Mutating a minibinder against MntR

The target is the bacterial transcriptional regulator MntR: MEDESINDSAYWREFEKNELTHSAAHYLMAIDSLREEFGYARVTDVAVKLEVSRGAASMSIAHLKKRGWVTEDPNRFLLLAEEGHAMAKIVEQNFRILSKFFTEILGSPKEIALSDACKMEHLISPETSQRLEKLIDLYDSDPKLAKALDKAQ

The starting design is an 88-residue minibinder: MLGENYLPVAHILQKGGGLARVIVLLRRKSELDPAARERGREKARKLIELVREAYRKYERVELVVVADGRVRVVSREEAEEILRAAAQ

Backbone model:
Amino acid sequence: MEDESINDSAYWREFEKNELTHSAAHYLMAIDSLREEFGYARVTDVAVKLEVSRGAASMSIAHLKKRGWVTEDPNRFLLLAEEGHAMAKIVEQNFRILSKFFTEILGSPKEIALSDACKMEHLISPETSQRLEKLIDLYDSDPKLAKALDKAQ
Amino acid sequence: MLGENYLPVAHILQKGGGLARVIVLLRRKSELDPAARERGREKARKLIELVREAYRKYERVELVVVADGRVRVVSREEAEEILRAAAQ
Repeated sequence: MEDESINDSAYWREFEKNELTHSAAHYLMAIDSLREEFGYARVTDVAVKLEVSRGAASMSIAHLKKRGWVTEDPNRFLLLAEEGHAMAKIVEQNFRILSKFFTEILGSPKEIALSDACKMEHLISPETSQRLEKLIDLYDSDPKLAKALDKAQ
Repeated sequence: MLGENYLPVAHILQKGGGLARVIVLLRRKSELDPAARERGREKARKLIELVREAYRKYERVELVVVADGRVRVVSREEAEEILRAAAQ
């Protein structure tokens, strides 16, 4: 009866080496979004956007700076390092595709779909996300397939 | 073709469960100064070797290109083509 716990322990050690947590993903996405919308991102702005204390945001951002995923621009505003930017785009794309899959194909209520997509966006591989996108594109472009899938629900 | 007008500026290697994932961030050459372009060409040469090593060491390899805000999973052939063009 110990096989599952032993396998779980070894498995979790490898996943921890992959380094992206739910919290880290949200900080990267917040910085990316603030920079795109306003041209700058401050620790306070991130804290407001994520609904956390400034102290919590400061600590998490310091960790991301130490990992080399966040840096500062010449005006000392937050900036994603290139690695952080790549990871933010991956997570953002996963979120968009999962949200669309849950709402459009599965018919999930919007609030549930967005919550689930938010929980999952940092966990799925780009391979899975890309395959889901192809399915969504086919659904959108083939009325007979869309009707058949809707009927099966 | 991405390799002709783009250069790698960063990469991330993720490993787990017999899988290696190589993520390459590409930027347009027009966004880079000459020193950054030369670093990008050198990085492209090193990434060709990294991809080869990943295929020798892991059961599965996932190659991911991030460019222009888009994320694409690419084949080994496409990745090597992009990187070789960038290395020139």

The binder begins with four strands laid against MntR's helices. The site includes the target's hydrophobic Ala86, Met87 and Ile90, its polar or charged Glu82, Glu83, Lys89 and Gln93, and the stretch from Ser125 to Gln130. All structures, and all verdicts on whether binding rises, falls or holds, come from computation rather than measurement. Each trial mutates the working design, the best so far, and a mutation carries forward only where stated.

1. Binder Ile23, on the second strand, rests against target Ile90. Is Ile23→Leu a favourable change for binding? No, it is predicted to be unfavourable. Leucine still reaches Ile90, but binder Val66 loses target Lys89. Moving the side chain's branch point may disturb the packing nearby.

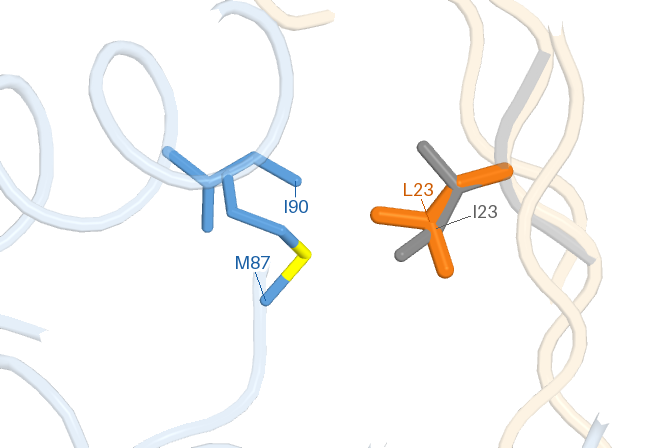
Ile23→Leu near target Met87 and Ile90, with the old binder overlaid on the new pose, the old side chain gray, the new one orange and target residues blue. Only one of the repeated predictions is pictured each time, with dashes for its possible hydrogen bonds; the discussion ignores those that don't recur across predictions.

2. Binder Val73, on the fourth strand, touches target Pro126 and Gln130 and makes a backbone hydrogen bond to the latter. Does the Val73→Ala variant retain less affinity than the working design? No, it is predicted to retain about the same. Alanine keeps the bond and meets target Glu127, while binder Val71 picks up Pro126, which may offset the lost bulk.

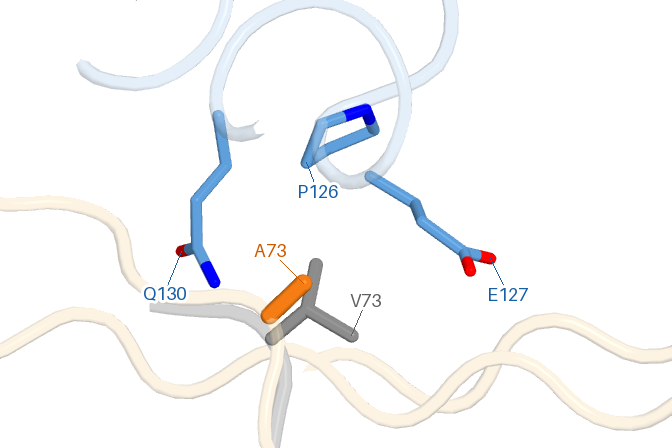
Val73→Ala beside target Pro126, Glu127 and Gln130.

3. Binder Ala10, on the first strand, sits against target Glu82 and Glu83, while Arg72, on the fourth, grazes target Gln130. Would switching to Ala10→Gly/Arg72→Tyr improve the design? No, the prediction is a setback. Glycine only brushes Glu83, and tyrosine stays marginal at Gln130. Binder Val66 and Val71 both lose target Lys89, and Val71 loses its backbone hydrogen bond to target Gln93. Glycine may loosen its strand, but the two mutations cannot be separated.

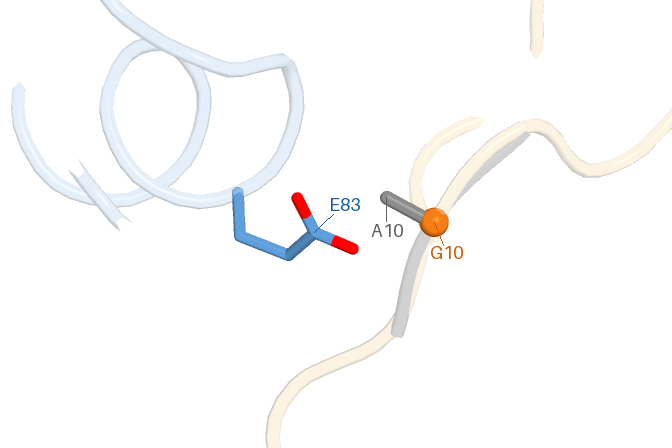
Ala10→Gly near target Glu83, with the old binder overlaid on the new pose.

4. Is Ile23→Arg, at the binder's contact with target Ile90, a favourable change? No, it is predicted to be strongly unfavourable. The variant has no reliable bound arrangement, so its contacts cannot be read. A long, charged side chain probably suits this hydrophobic patch poorly.

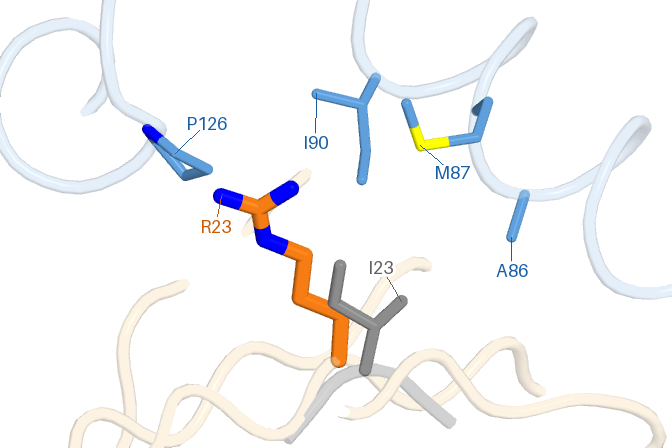
Ile23→Arg with target Ala86, Met87, Ile90 and Pro126.

5. Binder Ala54, on the first helix, has no lasting contact with MntR. Does the Ala54→Glu variant retain less affinity? No, it is predicted to hold more, and it becomes the working design. Glutamate makes no lasting contact either, yet the binder's first strand engages a target loop: Ile12 meets target Asn18, Gln14 meets target Phe15, and Lys15 forms a backbone-to-backbone hydrogen bond with target Glu16. These additions may account for the gain, but the contacts do not explain how Glu54 brings them about.

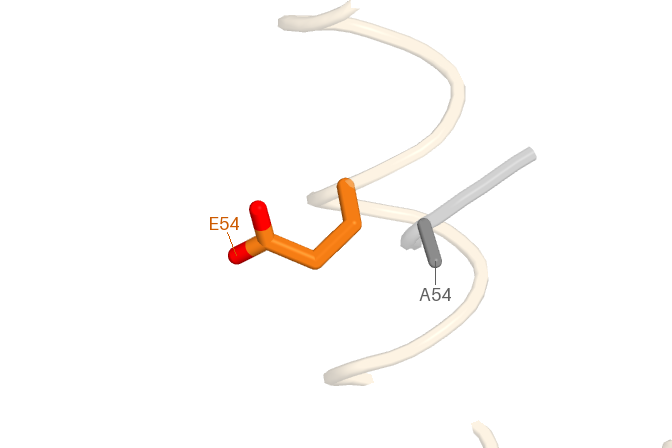
Ala54→Glu, with no target residue near enough to draw.

6. Binder Arg27, on the second strand, forms a salt bridge with target Glu82. Would adopting Arg27→Leu improve the design? No, a large setback is predicted. The variant cannot be placed on the target with confidence. Leucine offers no charge to pair with Glu82, which suggests that the salt bridge helps anchor the binder.

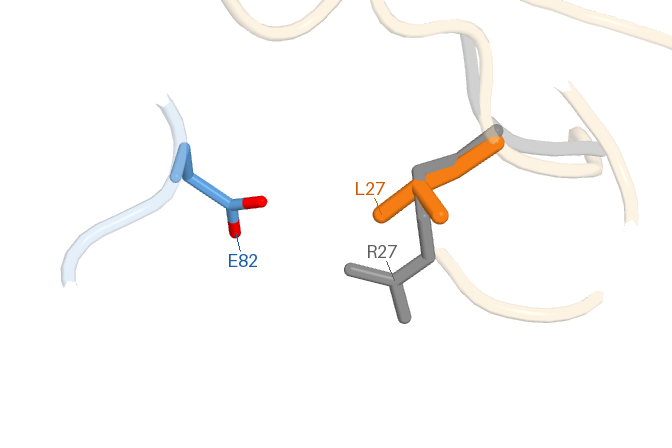
Arg27→Leu beside target Glu82.

7. Binder Arg72 only grazes target Gln130. Does Arg72→His favour binding? It is predicted to be neutral, neither helpful nor harmful. Histidine has the same faint contact, so this side chain probably contributes little to the interface.

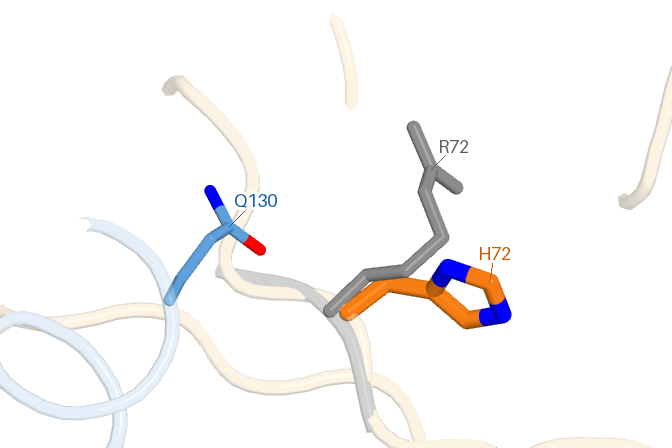
Arg72→His beside target Gln130.

8. With Glu54 in place, binder Ile23 touches both Met87 and Ile90 of the target. Does Ile23→Leu, on this background, retain less affinity? Yes, it is predicted to retain far less. Leucine keeps only Ile90. Binder Leu25 gains target Ala86 but loses His85, binder Ala10 loses target Glu82, and binder Val66 again loses target Lys89. Leucine and isoleucine are the same size, so shape is the likely issue.

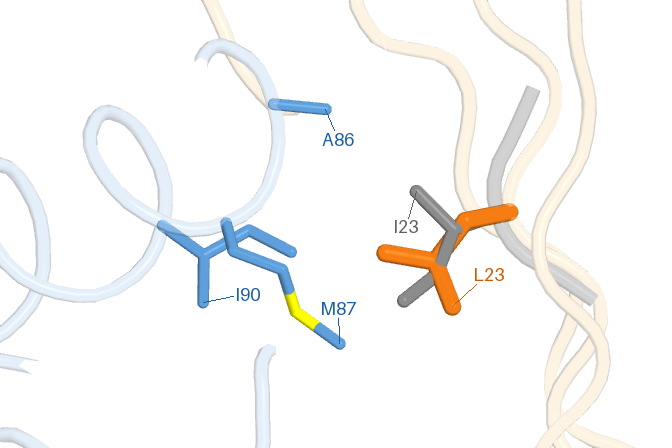
Ile23→Leu among target Ala86, Met87 and Ile90.

9. Binder Leu19, on the second strand, leans on target Phe15, while Arg70, on the fourth, brushes target Gln93 and Glu133. Would moving to Leu19→Trp/Arg70→Glu be an improvement? No, it is a predicted setback. Neither new residue keeps a steady contact. Binder Glu62 gains packing with target Glu127, but binder Ile12 and Gln14 lose contacts with the target loop at Phe15 and Asn18. Tryptophan may be too bulky, or glutamate may be repelled by Glu133; this trial cannot tell which.

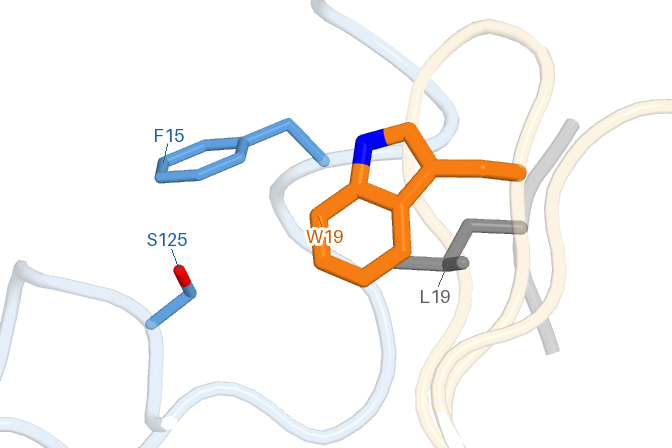
Leu19→Trp near target Phe15 and Ser125.

10. Binder Gly16, on the first strand, lightly touches target Glu14, Phe15 and Glu16. Is Gly16→Val favourable? No, it is computed to be unfavourable. Valine finds no steady partner, binder Ile12 loses target Asn18, and binder Gln14 no longer packs against target Phe15 or Asn18. Glycine's small size or backbone freedom may let the strand approach this loop.

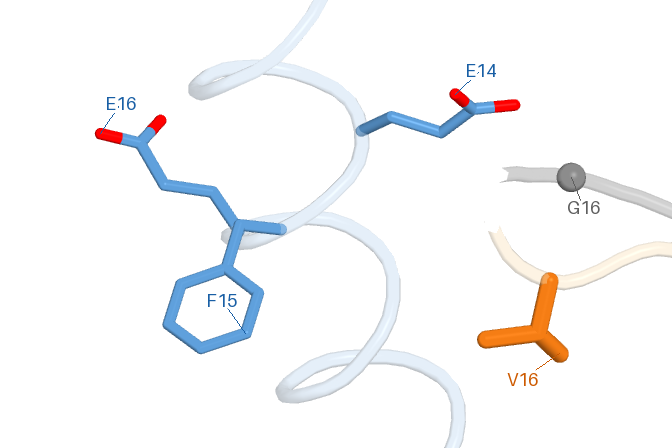
Gly16→Val near target Glu14, Phe15 and Glu16.

11. Binder Ile12, on the first strand, contacts target Asn18, Glu83 and Met87, while Gly69, in a loop, skims target Lys89. Does the Ile12→Val/Gly69→Asp variant retain less affinity? No, it is predicted to hold more, and both mutations enter the working design. Valine keeps the same partners. Aspartate hydrogen-bonds to target His85 and lies against Lys89, forming a salt bridge, though binder Arg21 loses target Ser125. The charge pairing is a plausible benefit, but neither mutation is tested alone.

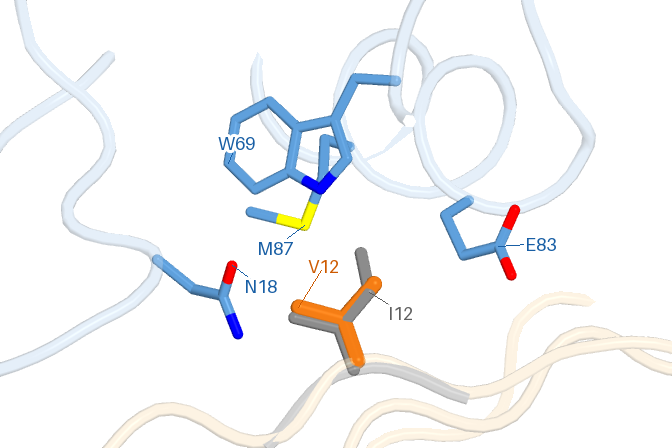
Ile12→Val among target Asn18, Trp69, Glu83 and Met87.

12. Binder Ile23 still lies against target Met87 and Ile90. Would taking Ile23→Met improve the design? No, the predicted setback is large. Methionine keeps both partners and binder Arg21 regains target Ser125, but binder Val66 loses target Ala86 and Lys89. Hydrophobicity alone seems insufficient: a flexible, unbranched chain may not support the neighbouring packing as isoleucine does.

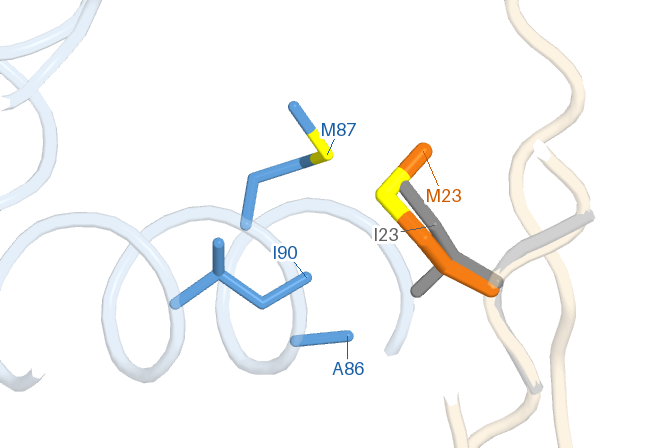
Ile23→Met among target Ala86, Met87 and Ile90.

13. Binder Val71, on the fourth strand, touches target Lys89, Ile90 and Gln93, with a backbone hydrogen bond to Gln93, and binder Ile23 touches target Met87 and Ile90. Is Ile23→Val/Val71→Ile a favourable exchange? No, it is predicted to be unfavourable. Val23 loses Met87, and Ile71 keeps its packing but not the bond. The binder's first strand gains contacts with target Lys17 and Trp69, but binder Leu25 loses target His85, and binder Val66 loses target Ala86 and Lys89. Shifting bulk between the two positions seems to spoil the fit, though either mutation could be responsible.

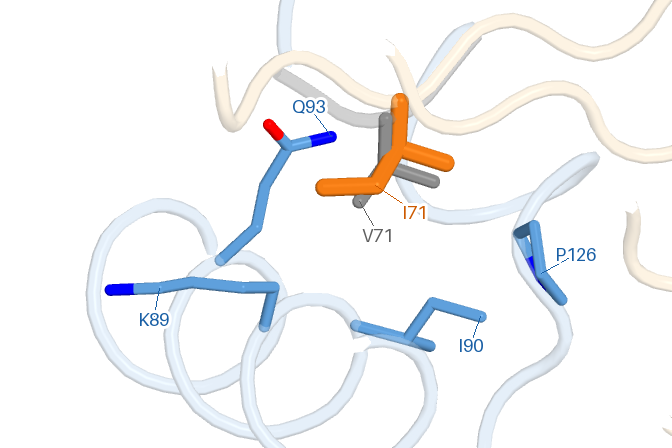
Val71→Ile near target Lys89, Ile90, Gln93 and Pro126.

14. Does Val71→Gln alone, at the binder's contact with target Lys89, Ile90 and Gln93, leave less affinity? Yes, far less is predicted. Glutamine keeps Ile90 and Gln93, including the backbone bond, reaches target Pro126 and hydrogen-bonds to target Asn94, but leaves Lys89. Binder Leu25 and Val66 lose the same contacts as in trial 13. The larger side chain may displace the sheet from the target helix, at a cost the new bond does not repay.

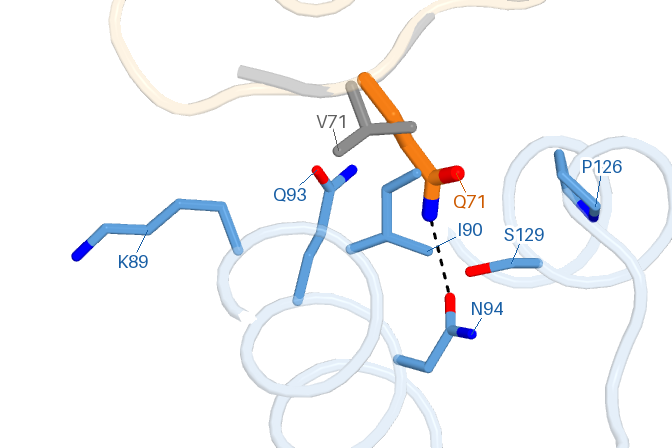
Val71→Gln among target Lys89, Ile90, Gln93, Asn94 and Pro126.

15. Binder Leu25, on the second strand, rests on target Glu82, His85 and Ala86. Would switching to Leu25→Gln improve the design? Yes, an improvement is predicted, and this becomes the working design. Glutamine still packs against Glu82 and Ala86 and now hydrogen-bonds to His85. A neutral amide seems to suit this partly polar surface better than a hydrocarbon.

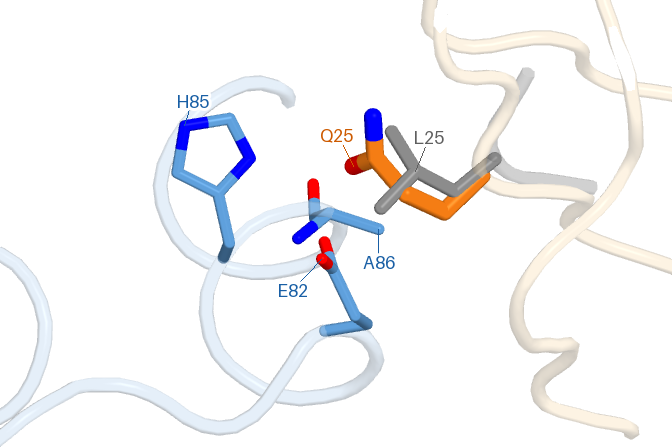
Leu25→Gln beside target Glu82, His85 and Ala86.

16. Binder Gln25 touches target Glu82 and Ala86 and bonds to His85. Is Gln25→Glu favourable? No, it is predicted to be unfavourable. Glutamate keeps the His85 bond and the Ala86 contact but puts a negative charge beside Glu82. Since the shape hardly changes, repulsion is the likely cause.

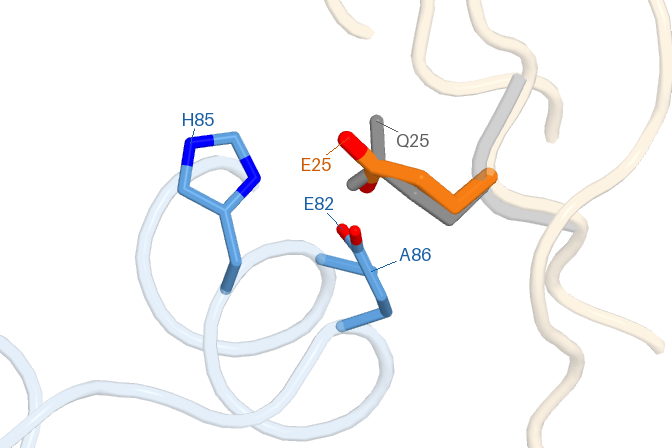
Gln25→Glu beside target Glu82, His85 and Ala86.

17. Binder Gln14, on the first strand, touches target Phe15 and Asn18 and hydrogen-bonds to the Asn18 backbone, while binder Gln25 bonds to target His85. Does the Gln14→Leu/Gln25→Phe variant retain less affinity? Yes, it is predicted to retain much less. Leucine merely brushes target Asn18, Arg67 and Met87, and phenylalanine lies against target Glu82, His85 and Ala86 without a hydrogen bond. Binder Lys15 trades its backbone bond with target Glu16 for one with Asn18, which binder Val12 and Leu13 lose, and binder Val66 gains target Ile90. Removing both amides probably costs useful bonds, though each one's share is unknown.

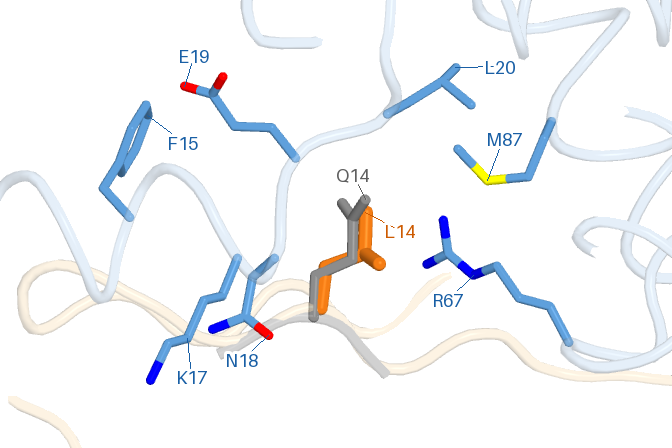
Gln14→Leu near target Phe15, Asn18, Arg67 and Met87.

The best design overall comes from trial 15 and carries Ile12→Val/Leu25→Gln/Ala54→Glu/Gly69→Asp. It is predicted to bind far better than the start, with a confidently modelled interface.

Its sequence is: MLGENYLPVAHVLQKGGGLARVIVQLRRKSELDPAARERGREKARKLIELVREEYRKYERVELVVVADDRVRVVSREEAEEILRAAAQ

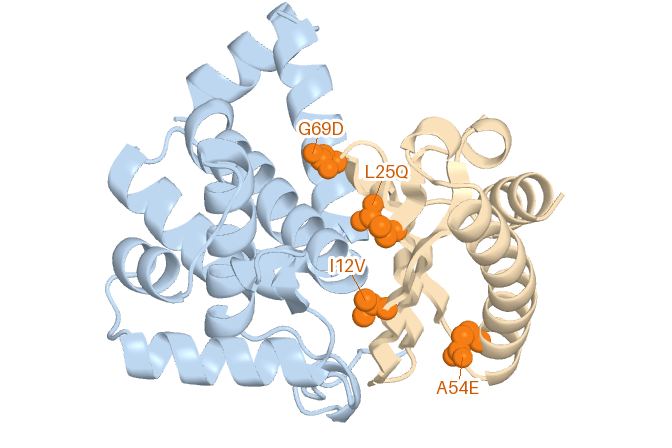
The final complex, with the target pale blue, the binder pale orange and side chains that differ from the start as orange spheres.

Against MntR, the predictions favour a closely fitted hydrophobic centre: binder Ile23 on target Met87 and Ile90, with compact valines at binder positions 66 and 71 along the same helix. Around it they favour matched polar groups: binder Arg27 for target Glu82, neutral Gln25 for target His85, and Asp69, introduced together with Val12, for target Lys89. At the target loop from Phe15 to Asn18, they favour keeping binder Gly16 and, less certainly, Gln14 and Leu19. Binder Glu54 helps for reasons that remain unclear, while position 72 tolerates histidine and position 73 alanine. The predictions argue against reshaping binder Ile23, putting a long polar side chain at 71, removing the positive charge at 27, or placing an acid at 25 beside the target's Glu82.